# Fitting a nanobody to a PAAR domain protein

The target is a PAAR domain-containing protein from Burkholderiaceae. The site is built from loops that mix hydrophobic and polar side chains, and the binder is a 122-residue nanobody.

Target sequence: MKSPIRKGDKLQHGGEVSSGSPWTEFLSKPLARKGDDAICDLHGPTVIDEGADHFADRDNKPFALDGHRCACGCQLISSLQNVHIE

Starting nanobody: EVQLVESGGRLVRTGGSLRLSCAASGFTSSIKTMGWFRQAPGKEREVVAAIHLELGIRWHADSVKGRFTISRDNAKNTVYLQMNSLKPEDTAVYYCAASRRRRGGNEFEMYWGQGTQVTVSS

This is the structural model for those sequences.
Amino acid sequence: MKSPIRKGDKLQHGGEVSSGSPWTEFLSKPLARKGDDAICDLHGPTVIDEGADHFADRDNKPFALDGHRCACGCQLISSLQNVHIE
Amino acid sequence: EVQLVESGGRLVRTGGSLRLSCAASGFTSSIKTMGWFRQAPGKEREVVAAIHLELGIRWHADSVKGRFTISRDNAKNTVYLQMNSLKPEDTAVYYCAASRRRRGGNEFEMYWGQGTQVTVSS
Repeated sequence: MKSPIRKGDKLQHGGEVSSGSPWTEFLSKPLARKGDDAICDLHGPTVIDEGADHFADRDNKPFALDGHRCACGCQLISSLQNVHIE
Repeated sequence: EVQLVESGGRLVRTGGSLRLSCAASGFTSSIKTMGWFRQAPGKEREVVAAIHLELGIRWHADSVKGRFTISRDNAKNTVYLQMNSLKPEDTAVYYCAASRRRRGGNEFEMYWGQGTQVTVSS
């Protein structure tokens, strides 16, 4: 499984994820979910439009993973390397 | 409230293996993340591995990838660090750490163990 996306992680053409989970964090940054906000340097304000199958937050929003896309089409880039999910 | 006790640090030869343990006691249900940090002489303390206890997310720093593995034992409230292919550069005091939500706010509070010395000889 790919690495989780967190608030502050980058988009492929610049920009960053600007919101995240109110409950779930890892290494001091909130995890991002499908529906969270992002700012794309190319396309302006957008939202995360993909999420993991069977890996969801407390409000049933799927967690976003490395390579998932925003509504603008740009991919998310995880700042976390070497992640394994049991 | 939360107490962390590390064990398992000792002298080992280059290429050797070692398993560190961290037992958590107290109000452990409030802990969300645990991890291992290390501090070598003259260096800043650095995170080497972390695990999210509810979600099962495990993370390892690049410097230990493929050699160290963080894991947990649900039955004992214990987190482990399996250390393989040890190098002299891994010599440090290893600290177990845990975080929980600070009461009355959205900030997280860090708890630290006393540390366990790992020494890797050539």

The site includes target residues Ser21 to Ser28, Phe55, and Leu80 to Glu86. Numbering runs sequentially along each chain, without an antibody scheme. All structures and binding changes here are computational predictions, not measurements. Each candidate makes one swap in the running best, initially the starting nanobody.

## 1. Ile57→Lys

Modeling suggests that Ile57→Lys costs the binder much of its affinity. In the binder's CDR2 loop, isoleucine rests against target Phe26 and Phe55. Lysine yields no reliable pose, plausibly because burying a charge beside those rings is costly.

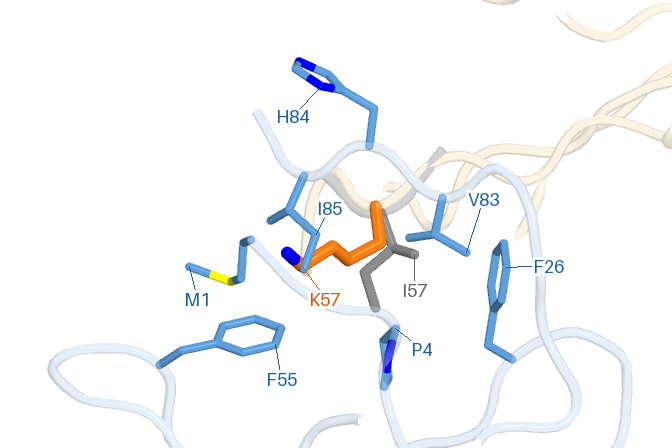
Ile57→Lys laid onto the earlier pose, with the old side chain gray, the new one orange and target residues, including Phe26 and Phe55, blue. Only one of the repeated predictions is pictured each time, with dashes for its possible hydrogen bonds; the text follows the consensus of the predictions, so the two can differ.

## 2. Leu55→Gln

For Leu55→Gln, the predicted consequence is a large loss of binding. This CDR2 leucine touches target Phe55 and Phe63. With glutamine the complex becomes uncertain, suggesting that a polar amide suits this aromatic patch poorly.

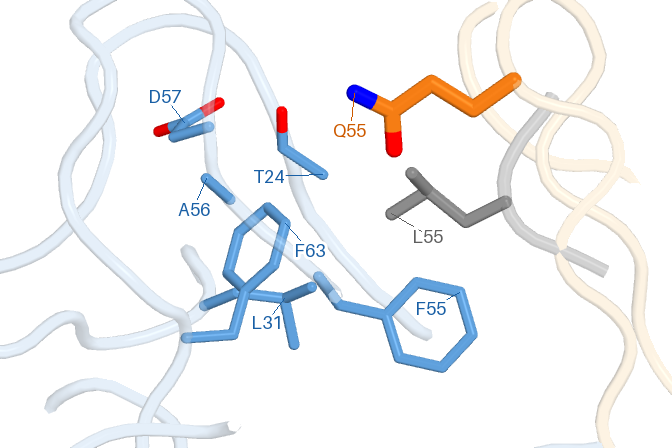
Leu55→Gln beside target Leu31, Phe55 and Phe63.

## 3. His52→Met

His52→Met is computed to reduce affinity. The CDR2 histidine lies against target Phe26, whereas the methionine variant cannot be placed confidently. A flexible chain may be a poor substitute for a flat, polar ring.

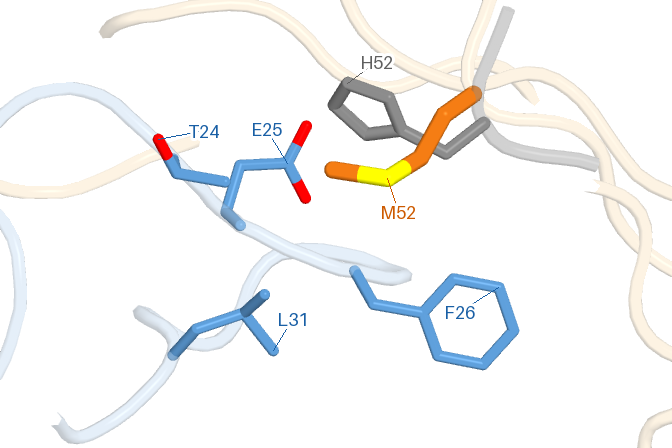
His52→Met near target Glu25 and Phe26.

## 4. Leu55→His

The Leu55→His candidate is a worse predicted binder than the running best. No dependable pose shows what replaces leucine's contacts with target Phe55 and Phe63. As with glutamine, added polarity is a likely problem.

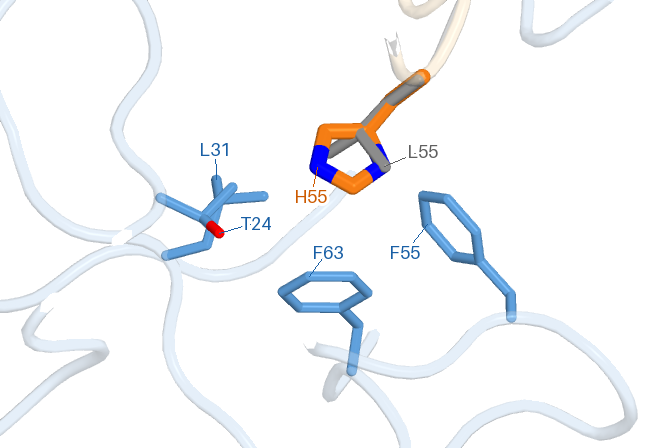
Leu55→His laid onto the earlier pose, near target Phe55 and Phe63.

## 5. Lys32→Gln

Bearing Lys32→Gln, the binder is expected to bind more strongly, and it becomes the running best. Lysine at this CDR1 position has no steady partner. Glutamine hydrogen-bonds to the backbone of target Trp23 and Glu25 and leans on Glu25, which probably explains the gain. Elsewhere, binder Trp59 gains packing against target Gln81, and binder Phe108 against target Pro30.

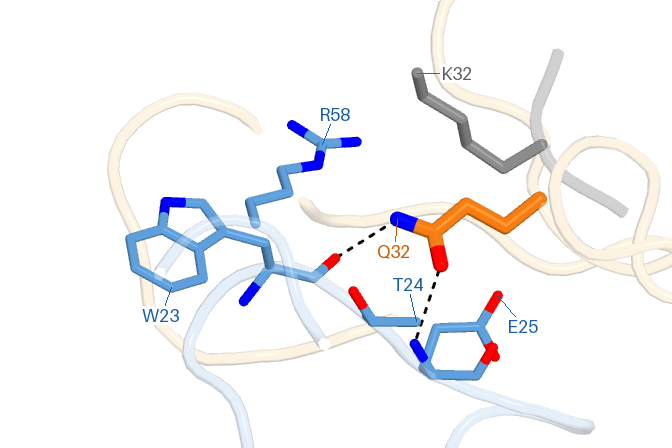
Lys32→Gln with target Trp23, Thr24 and Glu25.

## 6. Ala50→Ile

With Ala50→Ile, modeling points to a steep drop in affinity. The CDR2 alanine tucks its methyl group against target Phe26 and Leu27. Isoleucine gives no convincing complex, perhaps because its branched side chain lacks room.

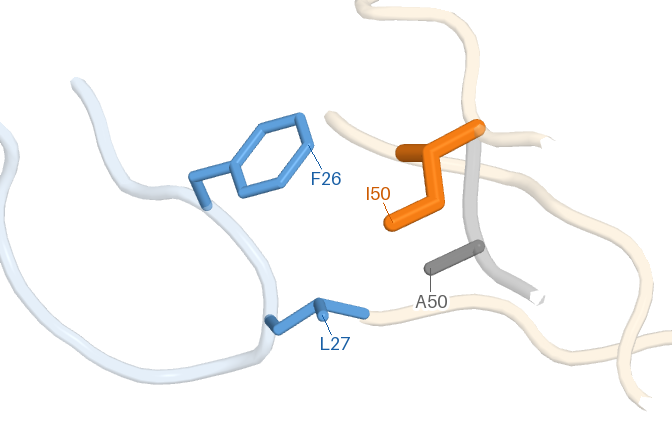
Ala50→Ile beside target Phe26 and Leu27.

## 7. Thr33→Lys

The computed effect of Thr33→Lys on complex formation is a large loss. This CDR1 threonine hydrogen-bonds to target Glu25 and the Leu27 backbone while touching Phe26 and Leu27. Lysine could in principle pair with Glu25, but no trustworthy pose emerges.

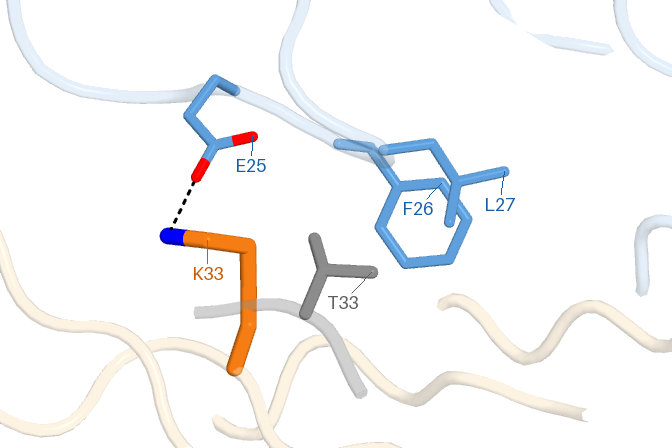
Thr33→Lys near target Glu25, Phe26 and Leu27.

## 8. Thr33→Ile

Thr33→Ile is predicted to be a strongly affinity-reducing change. Isoleucine branches like threonine but lacks its hydroxyl. Losing the hydrogen bonds to target Glu25 and Leu27 may be responsible, though the variant's placement is too uncertain to tell.

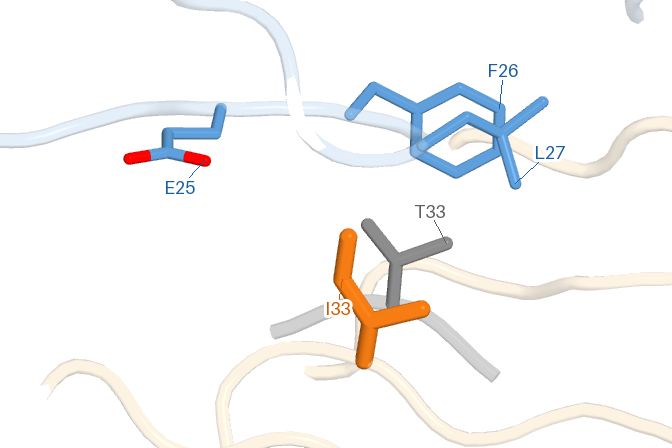
Thr33→Ile with target Glu25, Phe26 and Leu27.

## 9. Ser99→Asp

The Ser99→Asp candidate is modeled to bind about as well as the running best, and is not kept. The CDR3 serine hydrogen-bonds to target Glu25 and touches Ser28. Aspartate puts a negative charge near Glu25, which also loses contacts with binder Gln32 and Thr33. These unfavorable-looking changes do not explain the even result.

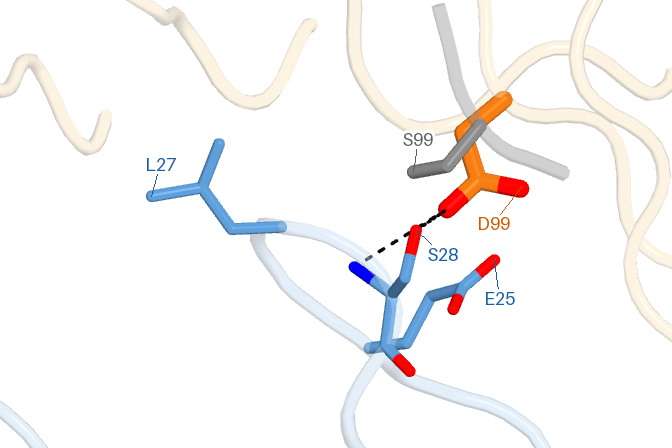
Ser99→Asp near target Glu25, Leu27 and Ser28.

## 10. Gln32→Met

Carrying Gln32→Met, the binder shows roughly unchanged predicted binding strength, so glutamine stays. Methionine gives up the backbone hydrogen bonds and only grazes target Trp23, Thr24 and Glu25. Those bonds therefore look dispensable, and the earlier gain may owe something to removing lysine.

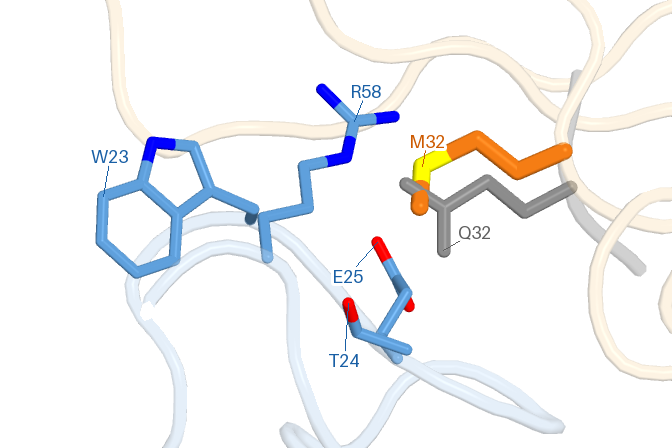
Gln32→Met beside target Trp23, Thr24 and Glu25.

## 11. His52→Lys

Modeling indicates that the binder loses a great deal of affinity upon His52→Lys. In the running best, histidine both touches target Phe26 and hydrogen-bonds to the Glu25 backbone. Lysine, like methionine, leaves the pose unresolved, again suggesting that the ring matters.

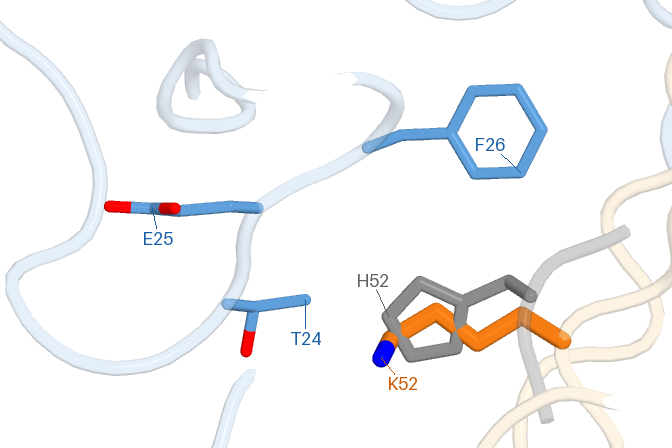
His52→Lys with target Thr24, Glu25 and Phe26.

## 12. Leu55→Ile

Leu55→Ile makes little difference to predicted complex formation and is not carried forward. Isoleucine keeps the contact with target Phe55 but not Phe63. Set beside glutamine and histidine, it suggests that hydrophobic character matters more here than exact shape.

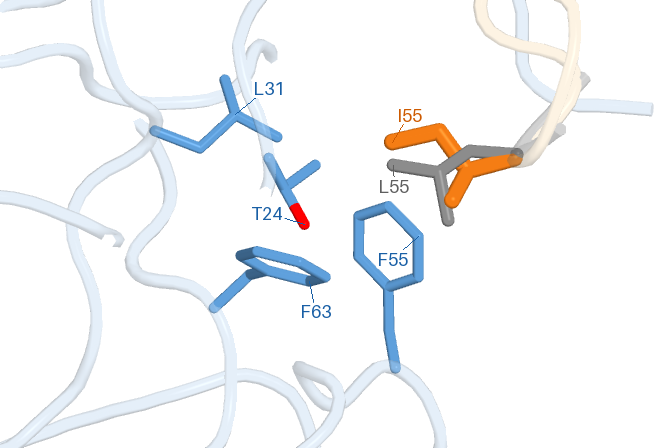
Leu55→Ile near target Phe55 and Phe63.

## 13. Thr33→Arg

Thr33→Arg is computed to be about affinity-neutral, and threonine remains. Arginine preserves the packing against target Phe26 and Leu27, forms a salt bridge with Glu25 and hydrogen-bonds to Ser28. Its broad guanidinium group may replace threonine's polar contacts in a way that lysine's single amine and isoleucine's hydrocarbon cannot.

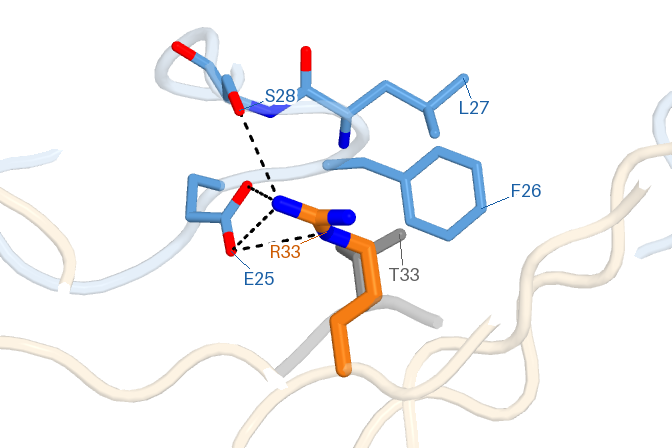
Thr33→Arg with target Glu25, Phe26, Leu27 and Ser28.

## 14. Ile57→Phe

The Ile57→Phe candidate is a better predicted binder than the running best and takes its place. Isoleucine contacts target Phe26, Phe55 and Ile85. Phenylalanine keeps these and also reaches Met1, Pro4 and Val83, so the larger ring appears to fill this hydrophobic pocket more completely.

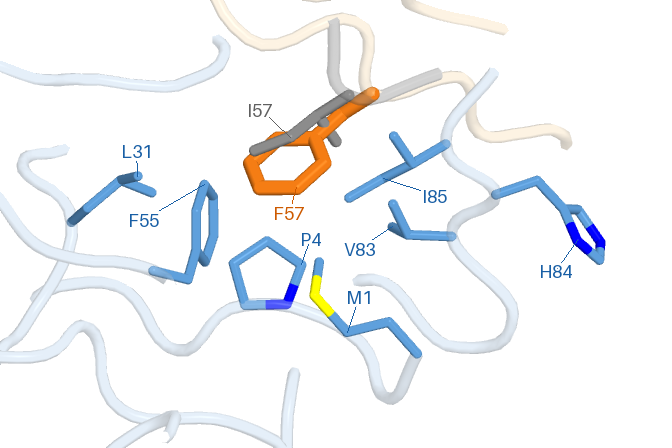
Ile57→Phe among target Met1, Pro4, Phe55, Val83 and Ile85.

## 15. Ala50→Ser

With Ala50→Ser, the binder is expected to bind less strongly. Serine still touches target Phe26 and Leu27, but binder Thr33 loses its hold on Leu27. A hydroxyl may sit uneasily against these nonpolar groups. Together with the isoleucine result, this suggests a need for something both small and hydrophobic.

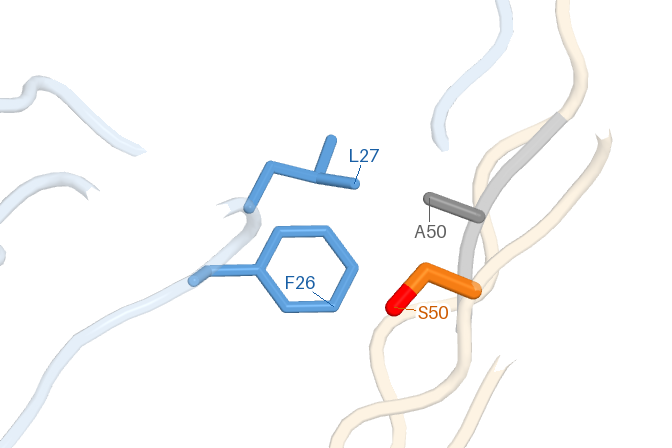
Ala50→Ser beside target Phe26 and Leu27.

## 16. Arg100→Ser

Modeling suggests that the binder roughly retains its affinity upon Arg100→Ser, and the swap is not kept. Either residue at this CDR3 position only brushes target Glu25, so arginine's charge probably contributes little.

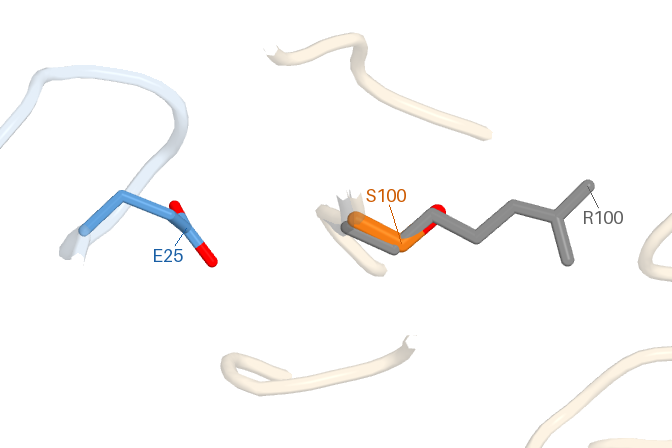
Arg100→Ser near target Glu25.

## 17. Arg58→Ile

For Arg58→Ile, the predicted consequence is a large gain in binding, making this the running best. The CDR2 arginine touches target Glu86 and forms a salt bridge with it. Isoleucine gives up that bridge, keeps the backbone hydrogen bond to target His84, and lies against both His84 and Glu86. Its packing, and its preference for an extended backbone, may outweigh the lost charge pair.

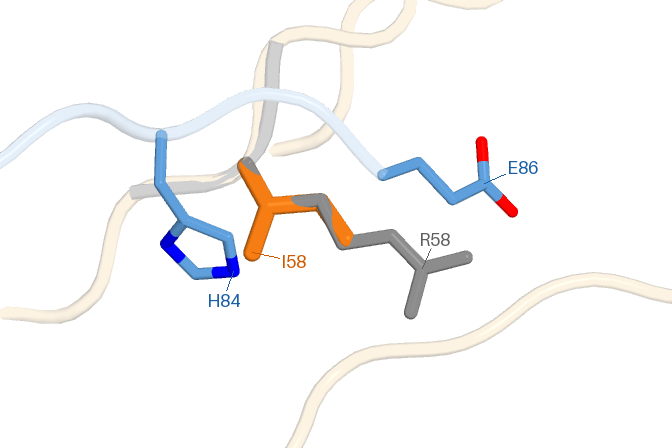
Arg58→Ile with target His84 and Glu86.

## 18. Glu109→Val

Glu109→Val is modeled as essentially affinity-neutral, so glutamate stays. Both side chains merely skim target Ser28, consistent with a CDR3 position at the fringe of the interface.

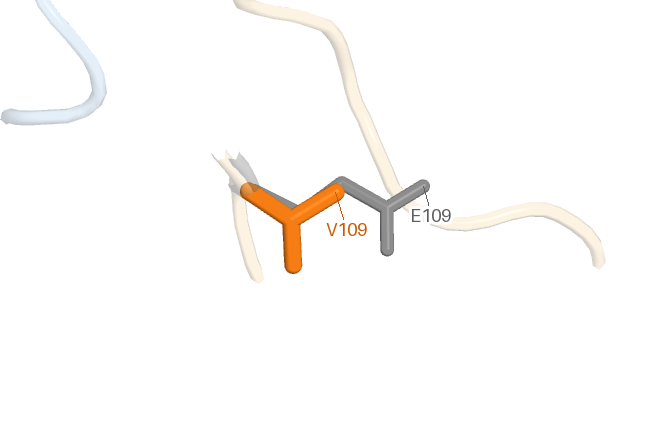
Glu109→Val, with no target residue close enough to be drawn.

## 19. Gln32→Asp

The Gln32→Asp candidate is a far worse predicted binder than the running best. Aspartate trades glutamine's backbone hydrogen bonds for a negative charge beside target Glu25. Binder Thr33 and Ser99 also lose contacts with target Leu27 and Ser28, respectively. Since methionine is tolerated without the hydrogen bonds, repulsion is the likelier cause.

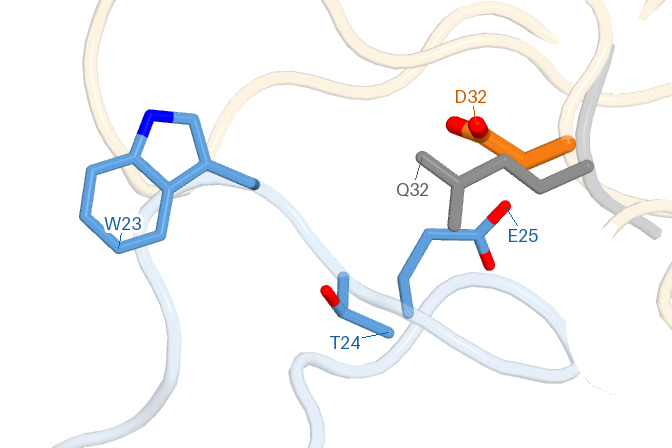
Gln32→Asp near target Trp23, Thr24 and Glu25.

## The best design

The best design overall carries Lys32→Gln + Ile57→Phe + Arg58→Ile. It has a confidently modeled interface and is predicted to bind far better than the starting nanobody.

Final sequence: EVQLVESGGRLVRTGGSLRLSCAASGFTSSIQTMGWFRQAPGKEREVVAAIHLELGFIWHADSVKGRFTISRDNAKNTVYLQMNSLKPEDTAVYYCAASRRRRGGNEFEMYWGQGTQVTVSS

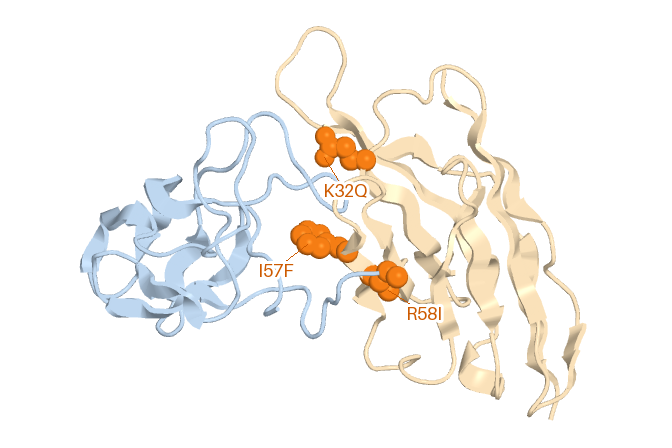
The final complex, with the target pale blue, the binder pale orange and the side chains from Lys32→Gln + Ile57→Phe + Arg58→Ile as orange spheres.

## What this target wants

The predictions favor a largely hydrophobic CDR2 over target Phe26, Leu27 and Phe55. That means a small alanine at binder position 50, histidine at 52, leucine or isoleucine at 55, and a pocket-filling phenylalanine at 57. Along the target's C-terminal stretch, isoleucine is preferred to arginine at binder position 58. Binder Gly56 and Trp59 also contact this stretch, though neither is varied.

Near target Glu25, the predictions favor an uncharged glutamine or methionine at binder position 32. Position 33 does best with threonine or arginine, both of which combine packing with polar contacts. CDR3 positions 99, 100 and 109 each tolerate the one swap tried.

The binder changes to avoid are extra bulk or a hydroxyl at 50, flexible chains at 52, polar groups at 55, lysine at 57, lysine or isoleucine at 33, and charge at 32, especially aspartate.